Mutations of a nanobody directed at a glyoxalase-like domain-containing protein

The starting design was a 122-residue nanobody (VHH) that sat against the strands, loops and a helix of a glyoxalase-like domain-containing protein from Pseudomonadota. All structures and outcomes described here were computed, not measured.

Target sequence: MSPLPLPSAVVFAKDVARLAAFYEAVAGLVARERAADHVVLETPGFQLVVHGLPKRVAAAIEIGVPPRVREDVPIKLALPVASIAEARRQAAALGGRIAPPARAWEARGFRACDGHDPEGNVFQVRETAGG

Starting design: QVQLQESGGGLVQPGGSLRLSCAASGFTLDTGTMSWVRQAPGEGREWVSAIIMSYDVTYYADSVKGRFTIARDNVKNTLYLLMDSLKSDDTAVYYCAREHSSREKPKIEDIWGQGTQVTVSS

Folding the sequences together gives this model.
């Protein structure tokens, strides 16, 4: 009997390698597949695919530094991390941002903080709260 | 052998409609990115529309948005471009193309069809 596929999300990227590297460093995801037009990243129980935009579409897009944050999207990726503080450092180093500790909050056994990746996609990181 | 063959072009009046077909062989239309690209006389190639096959995500150049629709039929292994409200500046040779990479390939492969002529004139 074959196991069910992992739950998954797809993020479409202008720069596949850069965006994949961001999530590998910030959320500790492990690459299971790398191709020129996509990277498949995994954590236990979840798969994140970073898939490239068509190359001619990507060429027409300019992404600023810092990027415009896409706050009106109705879905937000939430990723477990060992340490929000370390994730914040990694995000800043790689062209993204996780909000300062004053913006963190707790619920349901975890501490959470929102951020954005280097292409402006919003996400949340979550670490185990001390009880 | 991966091949793409376009058809369905022709002469049409302004405001008219055409459906272009792109028959694929040697691969299935379930992976990679397919696109329509056109080349008007004396000009470079201009992308028109694209679809990321695994996710059914579509893109349109501003010049055709609202008038053209990219579609596919996986049973017939065929990509379509439905063109409505045609204008004289849509006159071009229309190509379908495939972008594909596999695991461990460092470079996106770019496969093109032979093209089909669309002429819009009164």
């Amino acid at each position: 009997m074959s196991p069910l596929p992992l739950p998954s999300a797809v993020v479409f990227a202008k720069d596949v390698a850069r965006l994949a590297a961001f999530y590998e460093a910030v959320a500790g995801l492990v690459a299971r597949e790398r191709a020129a037009d996509h990277v498949v990243l995994e954590t236990p129980g979840f798969q994140l695919v970073v898939h490239g935009l068509p190359k001619r579409v990507a060429a027409a897009i300019e992404i600023g530094v810092p990027p415009r944050v896409r706050e009106d999207v109705p879905i937000k990726l939430a990723l477990p991390v060992a340490s929000i503080a370390e994730a914040r450092r990694q995000a800043a180093a790689l062209g993204g941002r996780i909000a300062p500790p004053a913006r963190a909050w707790e619920a349901r056994g975890f501490r959470a903080c929102d951020g954005h990746d280097p292409e402006g996609n919003v996400f949340q990181v979550r670490e185990t709260a001390g009880g | 052998q991966v091949q793409l063959q376009e058809s369905g072009g022709g002469l049409v009046q302004p405001g008219g409609s055409l459906r272009l077909s792109c028959a694929a062989s040697g691969f299935t239309l379930d992976t990679g990115t397919m696109s329509w690209v056109r080349q008007a006389p004396g000009e470079g190639r201009e992308w028109v529309s694209a679809i990321i096959m695994s996710y059914d995500v579509t893109y349109y150049a501003d010049s055709v948005k609202g008038r053209f629709t990219i579609a596919r039929d996986n049973v017939k292994n065929t990509l379509y471009l439905l063109m409505d409200s045609l204008k004289s500046d849509d006159t071009a040779v229309y190509y379908c193309a495939r972008e594909h990479s596999s695991r461990e390939k460092p470079k996106i492969e770019d496969i093109w069809g032979q093209g089909t002529q669309v002429t819009v004139s009164s």

Residues were numbered sequentially along each chain, not by an antibody scheme. In the binder's CDR2, I52, Y55 and V57 covered a patch formed by target V10, F12 and H51, while binder T33, A50, I52 and Y59 surrounded target P54. In CDR3, S101 and I108 met the target's A36–D37 loop, and the acidic E99 and D110 faced its basic K55–R56 pair. Framework W47 and W112 rested against target R56. Each mutant was made from, and compared with, the best binder so far, called the working design.

1. The predicted affinity conferred by Y55->D/R103->G trailed that of the working design by a wide margin. Binder Y55 had lain against target V10, F12 and H51, whereas R103 had only grazed the target. The mutant could not be placed reliably. Putting a carboxylate on a largely nonpolar patch was the likelier cause, although neither mutation was isolated.

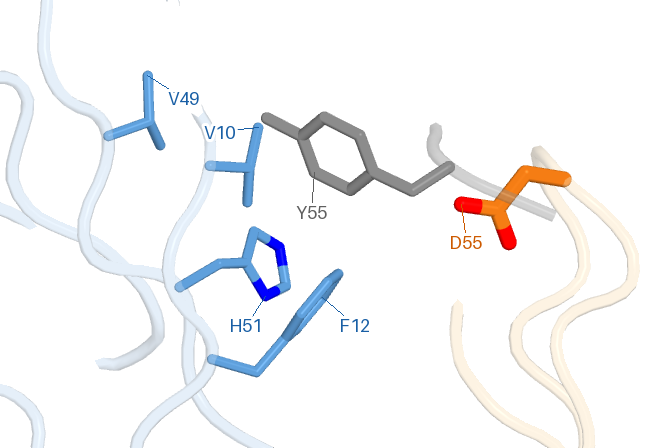
Y55->D beside target V10, F12, V49 and H51, with the old side chain gray, the new one orange and target residues blue. Only one of the repeated predictions is pictured each time, with dashes for its possible hydrogen bonds; the text follows the consensus of the predictions, so the two can differ.

2. With E104->V introduced, the modelled affinity for the target fell sharply, and no dependable pose emerged. E104, in CDR3, had made no consistent contact with the target, so the contacts did not explain the loss.

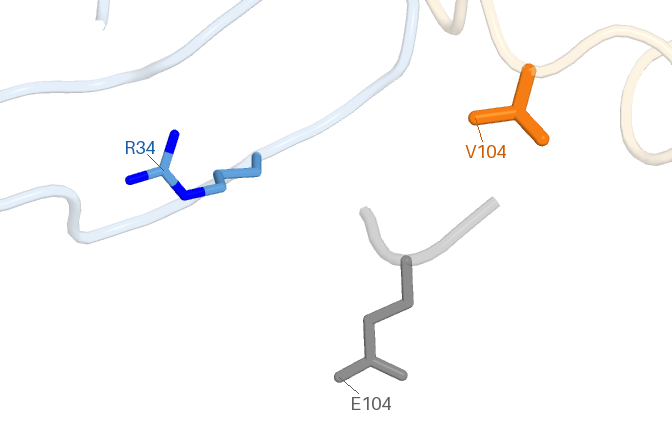
E104->V, laid onto the earlier pose, near target R34.

3. The binder bearing S101->N/S102->M was predicted to engage the target far less tightly than the working design. Binder S101 had hydrogen-bonded to target D37 and the backbone of A36 and D37, while S102 had brushed target A35. The mutant's placement was uncertain; asparagine may have fitted poorly where a small hydroxyl had sat.

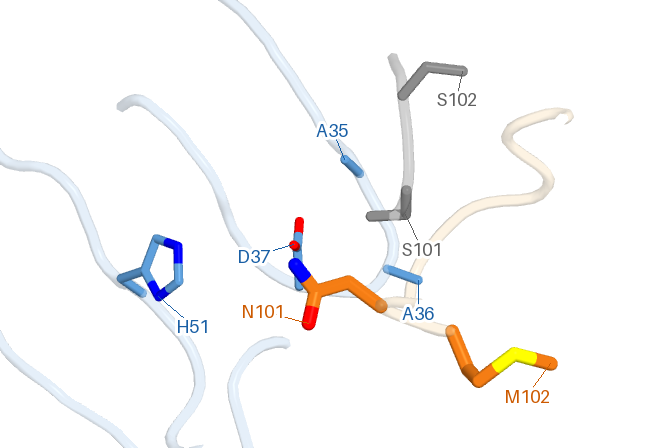
S101->N/S102->M, laid onto the earlier pose, with target A35, A36, D37 and H51.

4. The model suggested that S102->M/R103->Y left affinity lower than before. Binder Y103 gained a hydrogen bond to the backbone of target K14 and packed against V16 and A36, while binder M102 lost the serine's slight contact with target A35. The added contacts brought no net benefit, and the reason was unclear.

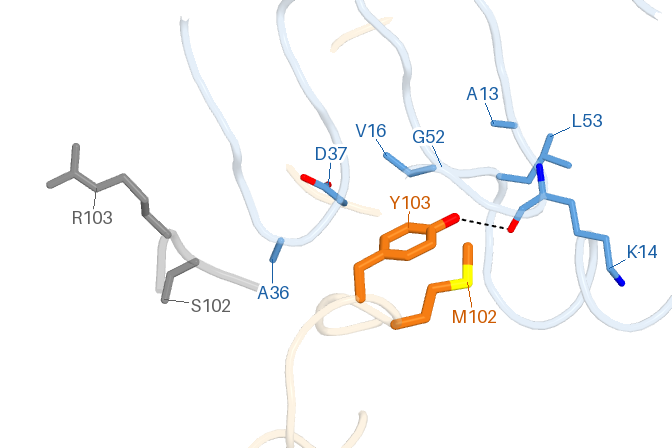
S102->M/R103->Y, with the old binder laid onto the new pose, near target K14, V16, A36 and D37.

5. Carrying R103->K/D110->F, the binder was expected to attach much less firmly. Binder D110 had formed salt bridges with target K55 and R56, which phenylalanine could not supply, and no credible pose remained. This probably mattered more than the conservative change at the peripheral position 103.

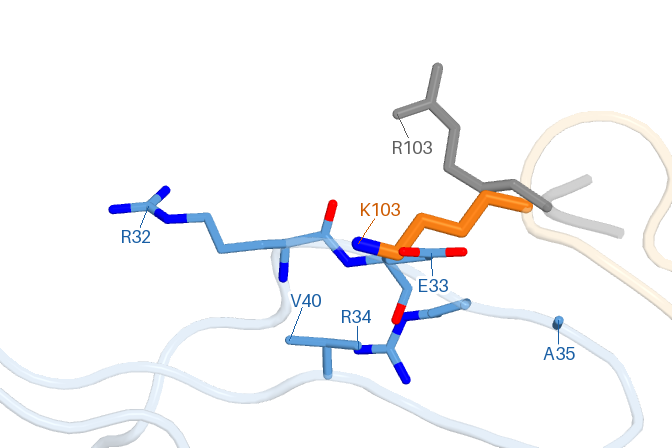
R103->K, laid onto the earlier pose, near target E33, R34 and A35.

6. Swapping in Y59->M/E99->K gave a far weaker predicted binder. Binder Y59 had packed against target L53, P54 and V57, and E99 had hydrogen-bonded to the backbone of target K55. Losing the ring, placing a positive charge beside that lysine, or both could explain why no clear pose was found.

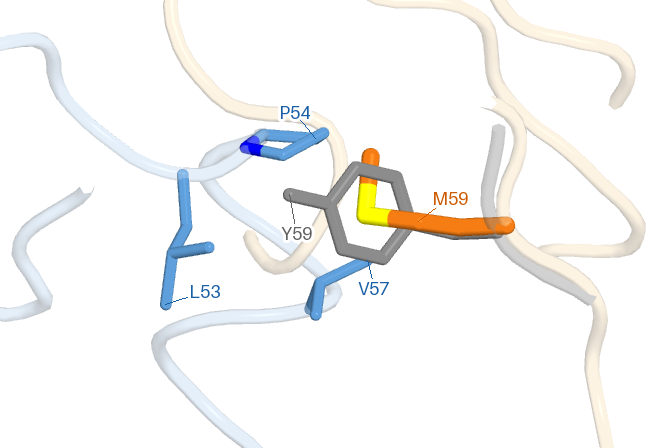
Y59->M, laid onto the earlier pose, with target L53, P54 and V57.

7. The computed affinity conferred by I52->Y/D110->E lagged far behind that of the working design. Binder I52 had fitted among target F12, H51 and P54, where tyrosine may have been too bulky, while the mutation at 110 preserved the charge facing target K55 and R56. The complex could not be modelled with confidence.

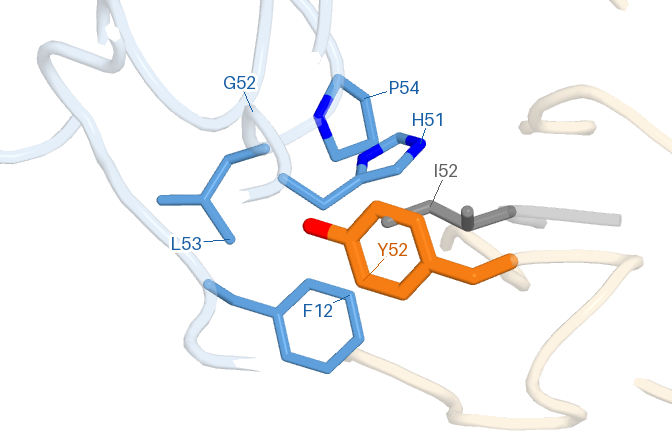
I52->Y among target F12, H51, G52, L53 and P54.

8. With D110->E introduced alone, predicted affinity rose, and this mutant became the working design. Binder E110 kept the salt bridges to target K55 and R56, and I108 gained packing against target D37. The longer side chain perhaps reached the basic pair more comfortably. The result also implicated I52->Y in the preceding loss.

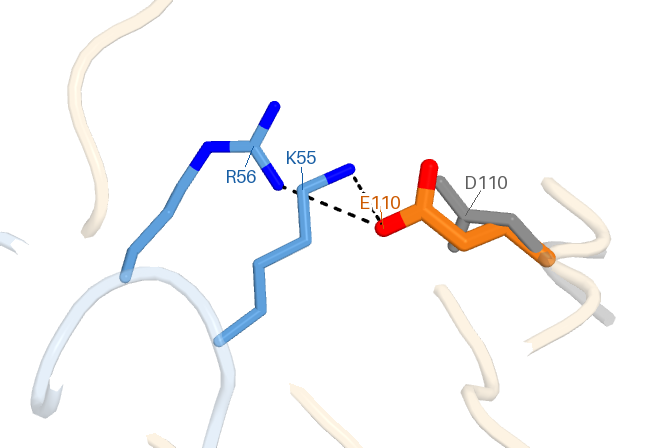
D110->E facing target K55 and R56.

9. The binder bearing T33->K/Y59->F was modelled as engaging the target much less tightly than the working design. Both original residues had touched target P54, and the mutant found no reliable position. A long, charged lysine may have been unwelcome beside the proline, although the lost tyrosine hydroxyl could also have mattered.

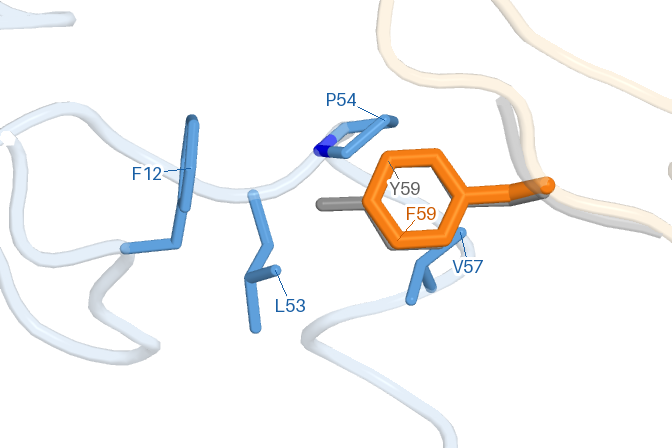
Y59->F, laid onto the earlier pose, with target F12, L53, P54 and V57.

10. The model indicated that A50->G left affinity far lower than before. The methyl group of binder A50 had rested on target P54, and without it the pose was uncertain. Glycine plausibly left a cavity or loosened the backbone at the base of CDR2.

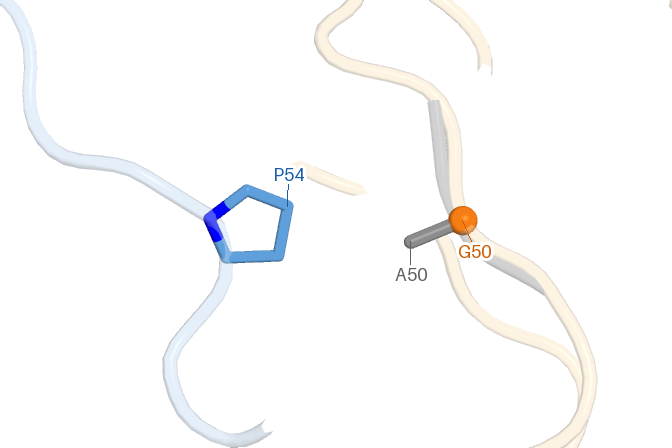
A50->G, laid onto the earlier pose, beside target P54.

11. Carrying T33->S/M53->L, the binder was expected to attach more firmly, and both mutations were kept. Binder S33 still lay against target P54, and binder position 53 made no lasting contact before or after. Binder E99 gained packing on that proline, while S101 exchanged its hydrogen bonds to target D37 for packing. A subtle reseating may have helped, but neither mutation could be credited alone.

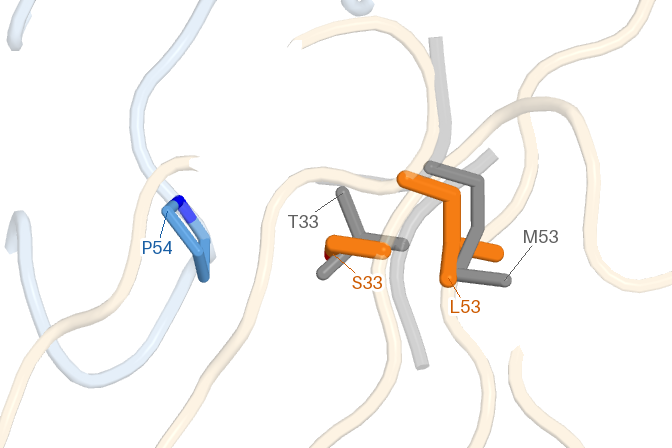
T33->S/M53->L with target P54.

12. Swapping in Y55->W/E110->M produced a much weaker binder in the prediction. Methionine could not replace the salt bridges to target K55 and R56, and tryptophan may have overfilled the space against target V10, F12 and H51. No trustworthy pose was obtained, and either mutation could have been responsible.

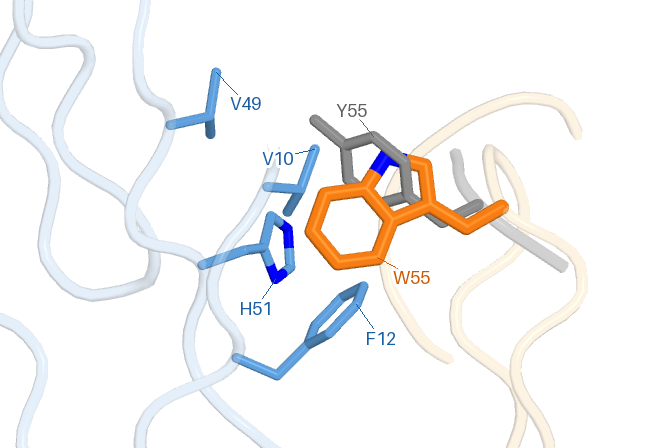
Y55->W, laid onto the earlier pose, with target V10, F12, V49 and H51.

13. The predicted affinity conferred by E104->D/P106->N exceeded that of the working design, and both mutations were carried forward. Binder D104 lacked a backbone hydrogen bond that E104 had by then formed with target R34, and N106, like the proline, only skimmed target A36. Binder K105 gained a salt bridge to target E33 as R103 stopped packing there, and S101 recovered its hydrogen bonds to target D37. The pair seemed to act indirectly, by reshaping CDR3.

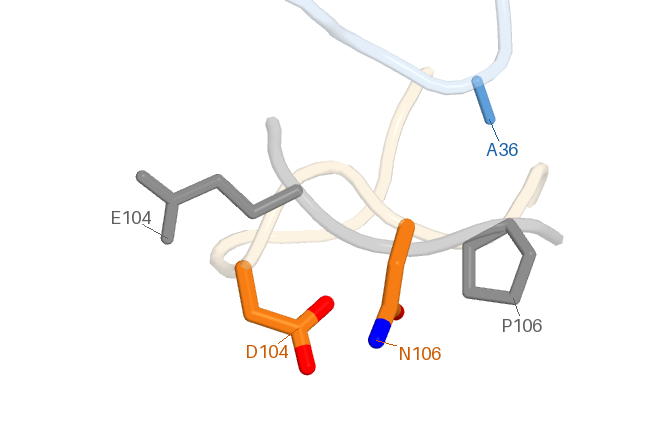
E104->D/P106->N, with the old binder laid onto the new pose, near target A36.

14. With E110->R introduced, computed affinity fell steeply. The mutation reversed the charge that had paired with target K55 and R56, and no convincing pose survived. Lost salt bridges and repulsion were the likely causes, consistent with the poor showing of the mutants containing phenylalanine or methionine here.

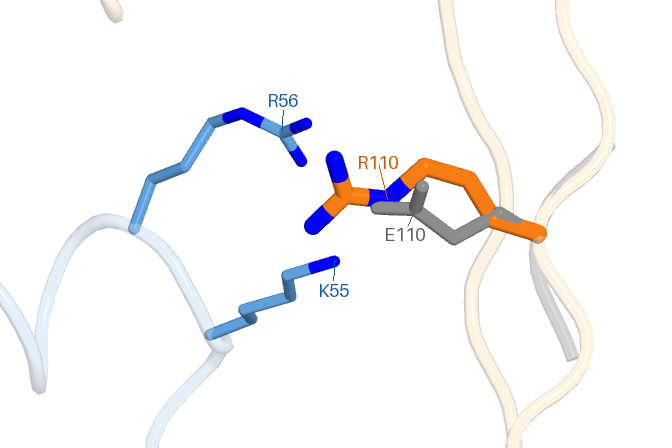
E110->R, laid onto the earlier pose, facing target K55 and R56.

15. The model suggested that G32->K/E99->Q left affinity much lower than before. Binder G32 had lightly touched target D37, and E99 had packed against target P54 and K55 and hydrogen-bonded to the latter's backbone. The mutant adopted a different pose, in which K32 had no stable partner and Q99 merely grazed target R68. Added bulk in CDR1 or the lost negative charge may have displaced it.

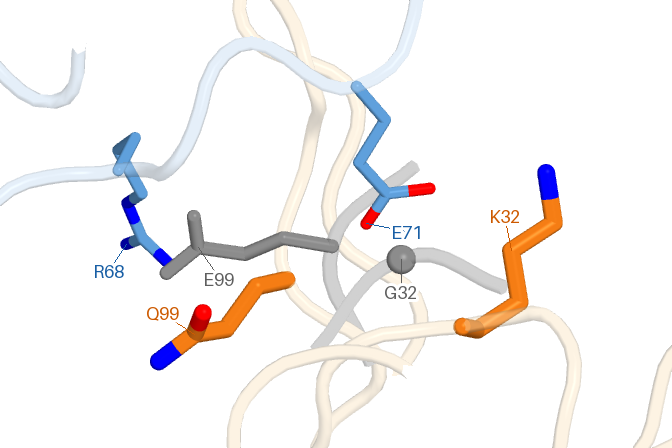
G32->K/E99->Q, with the old binder laid onto the new pose, near target R68 and E71.

The best design overall was mutant 13, which carried T33->S/M53->L/E104->D/P106->N/D110->E. Its predicted affinity was far above that of the starting design, and its interface was modelled with confidence.

Final design: QVQLQESGGGLVQPGGSLRLSCAASGFTLDTGSMSWVRQAPGEGREWVSAIILSYDVTYYADSVKGRFTIARDNVKNTLYLLMDSLKSDDTAVYYCAREHSSRDKNKIEEIWGQGTQVTVSS

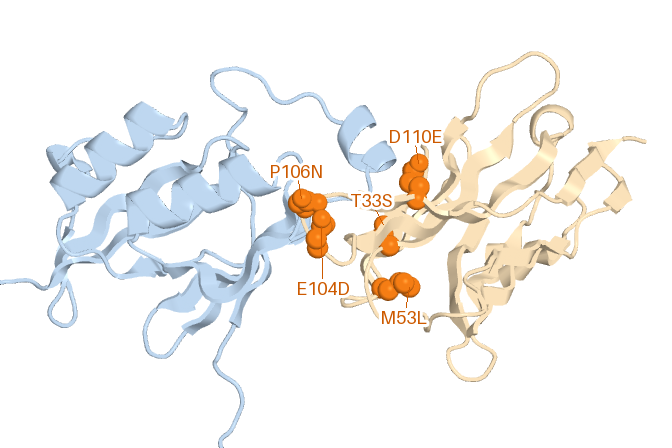
The final complex, with the target pale blue, the binder pale orange and side chains that differ from the start as orange spheres.

Taken together, the predictions favored a binder that met target K55 and R56 with acidic residues at 99 and 110, glutamate being preferred to aspartate at 110. They favored a close fit around target P54, with a small residue at binder position 33, alanine at 50, isoleucine at 52 and tyrosine at 59, and with tyrosine at 55 over target V10, F12 and H51. Binder S101, K105 and I108 supplied hydrogen bonds, a salt bridge and packing along target E33 to D37. Binder W47, V57 and W112 added packing but were never varied. The clearest changes to avoid were arginine at 110, glycine at 50, valine at 104 and, by inference, tyrosine at 52. Removing the acid at 99, replacing either tyrosine or enlarging positions 33 and 101 also appeared unfavorable, although that evidence came only from paired mutations.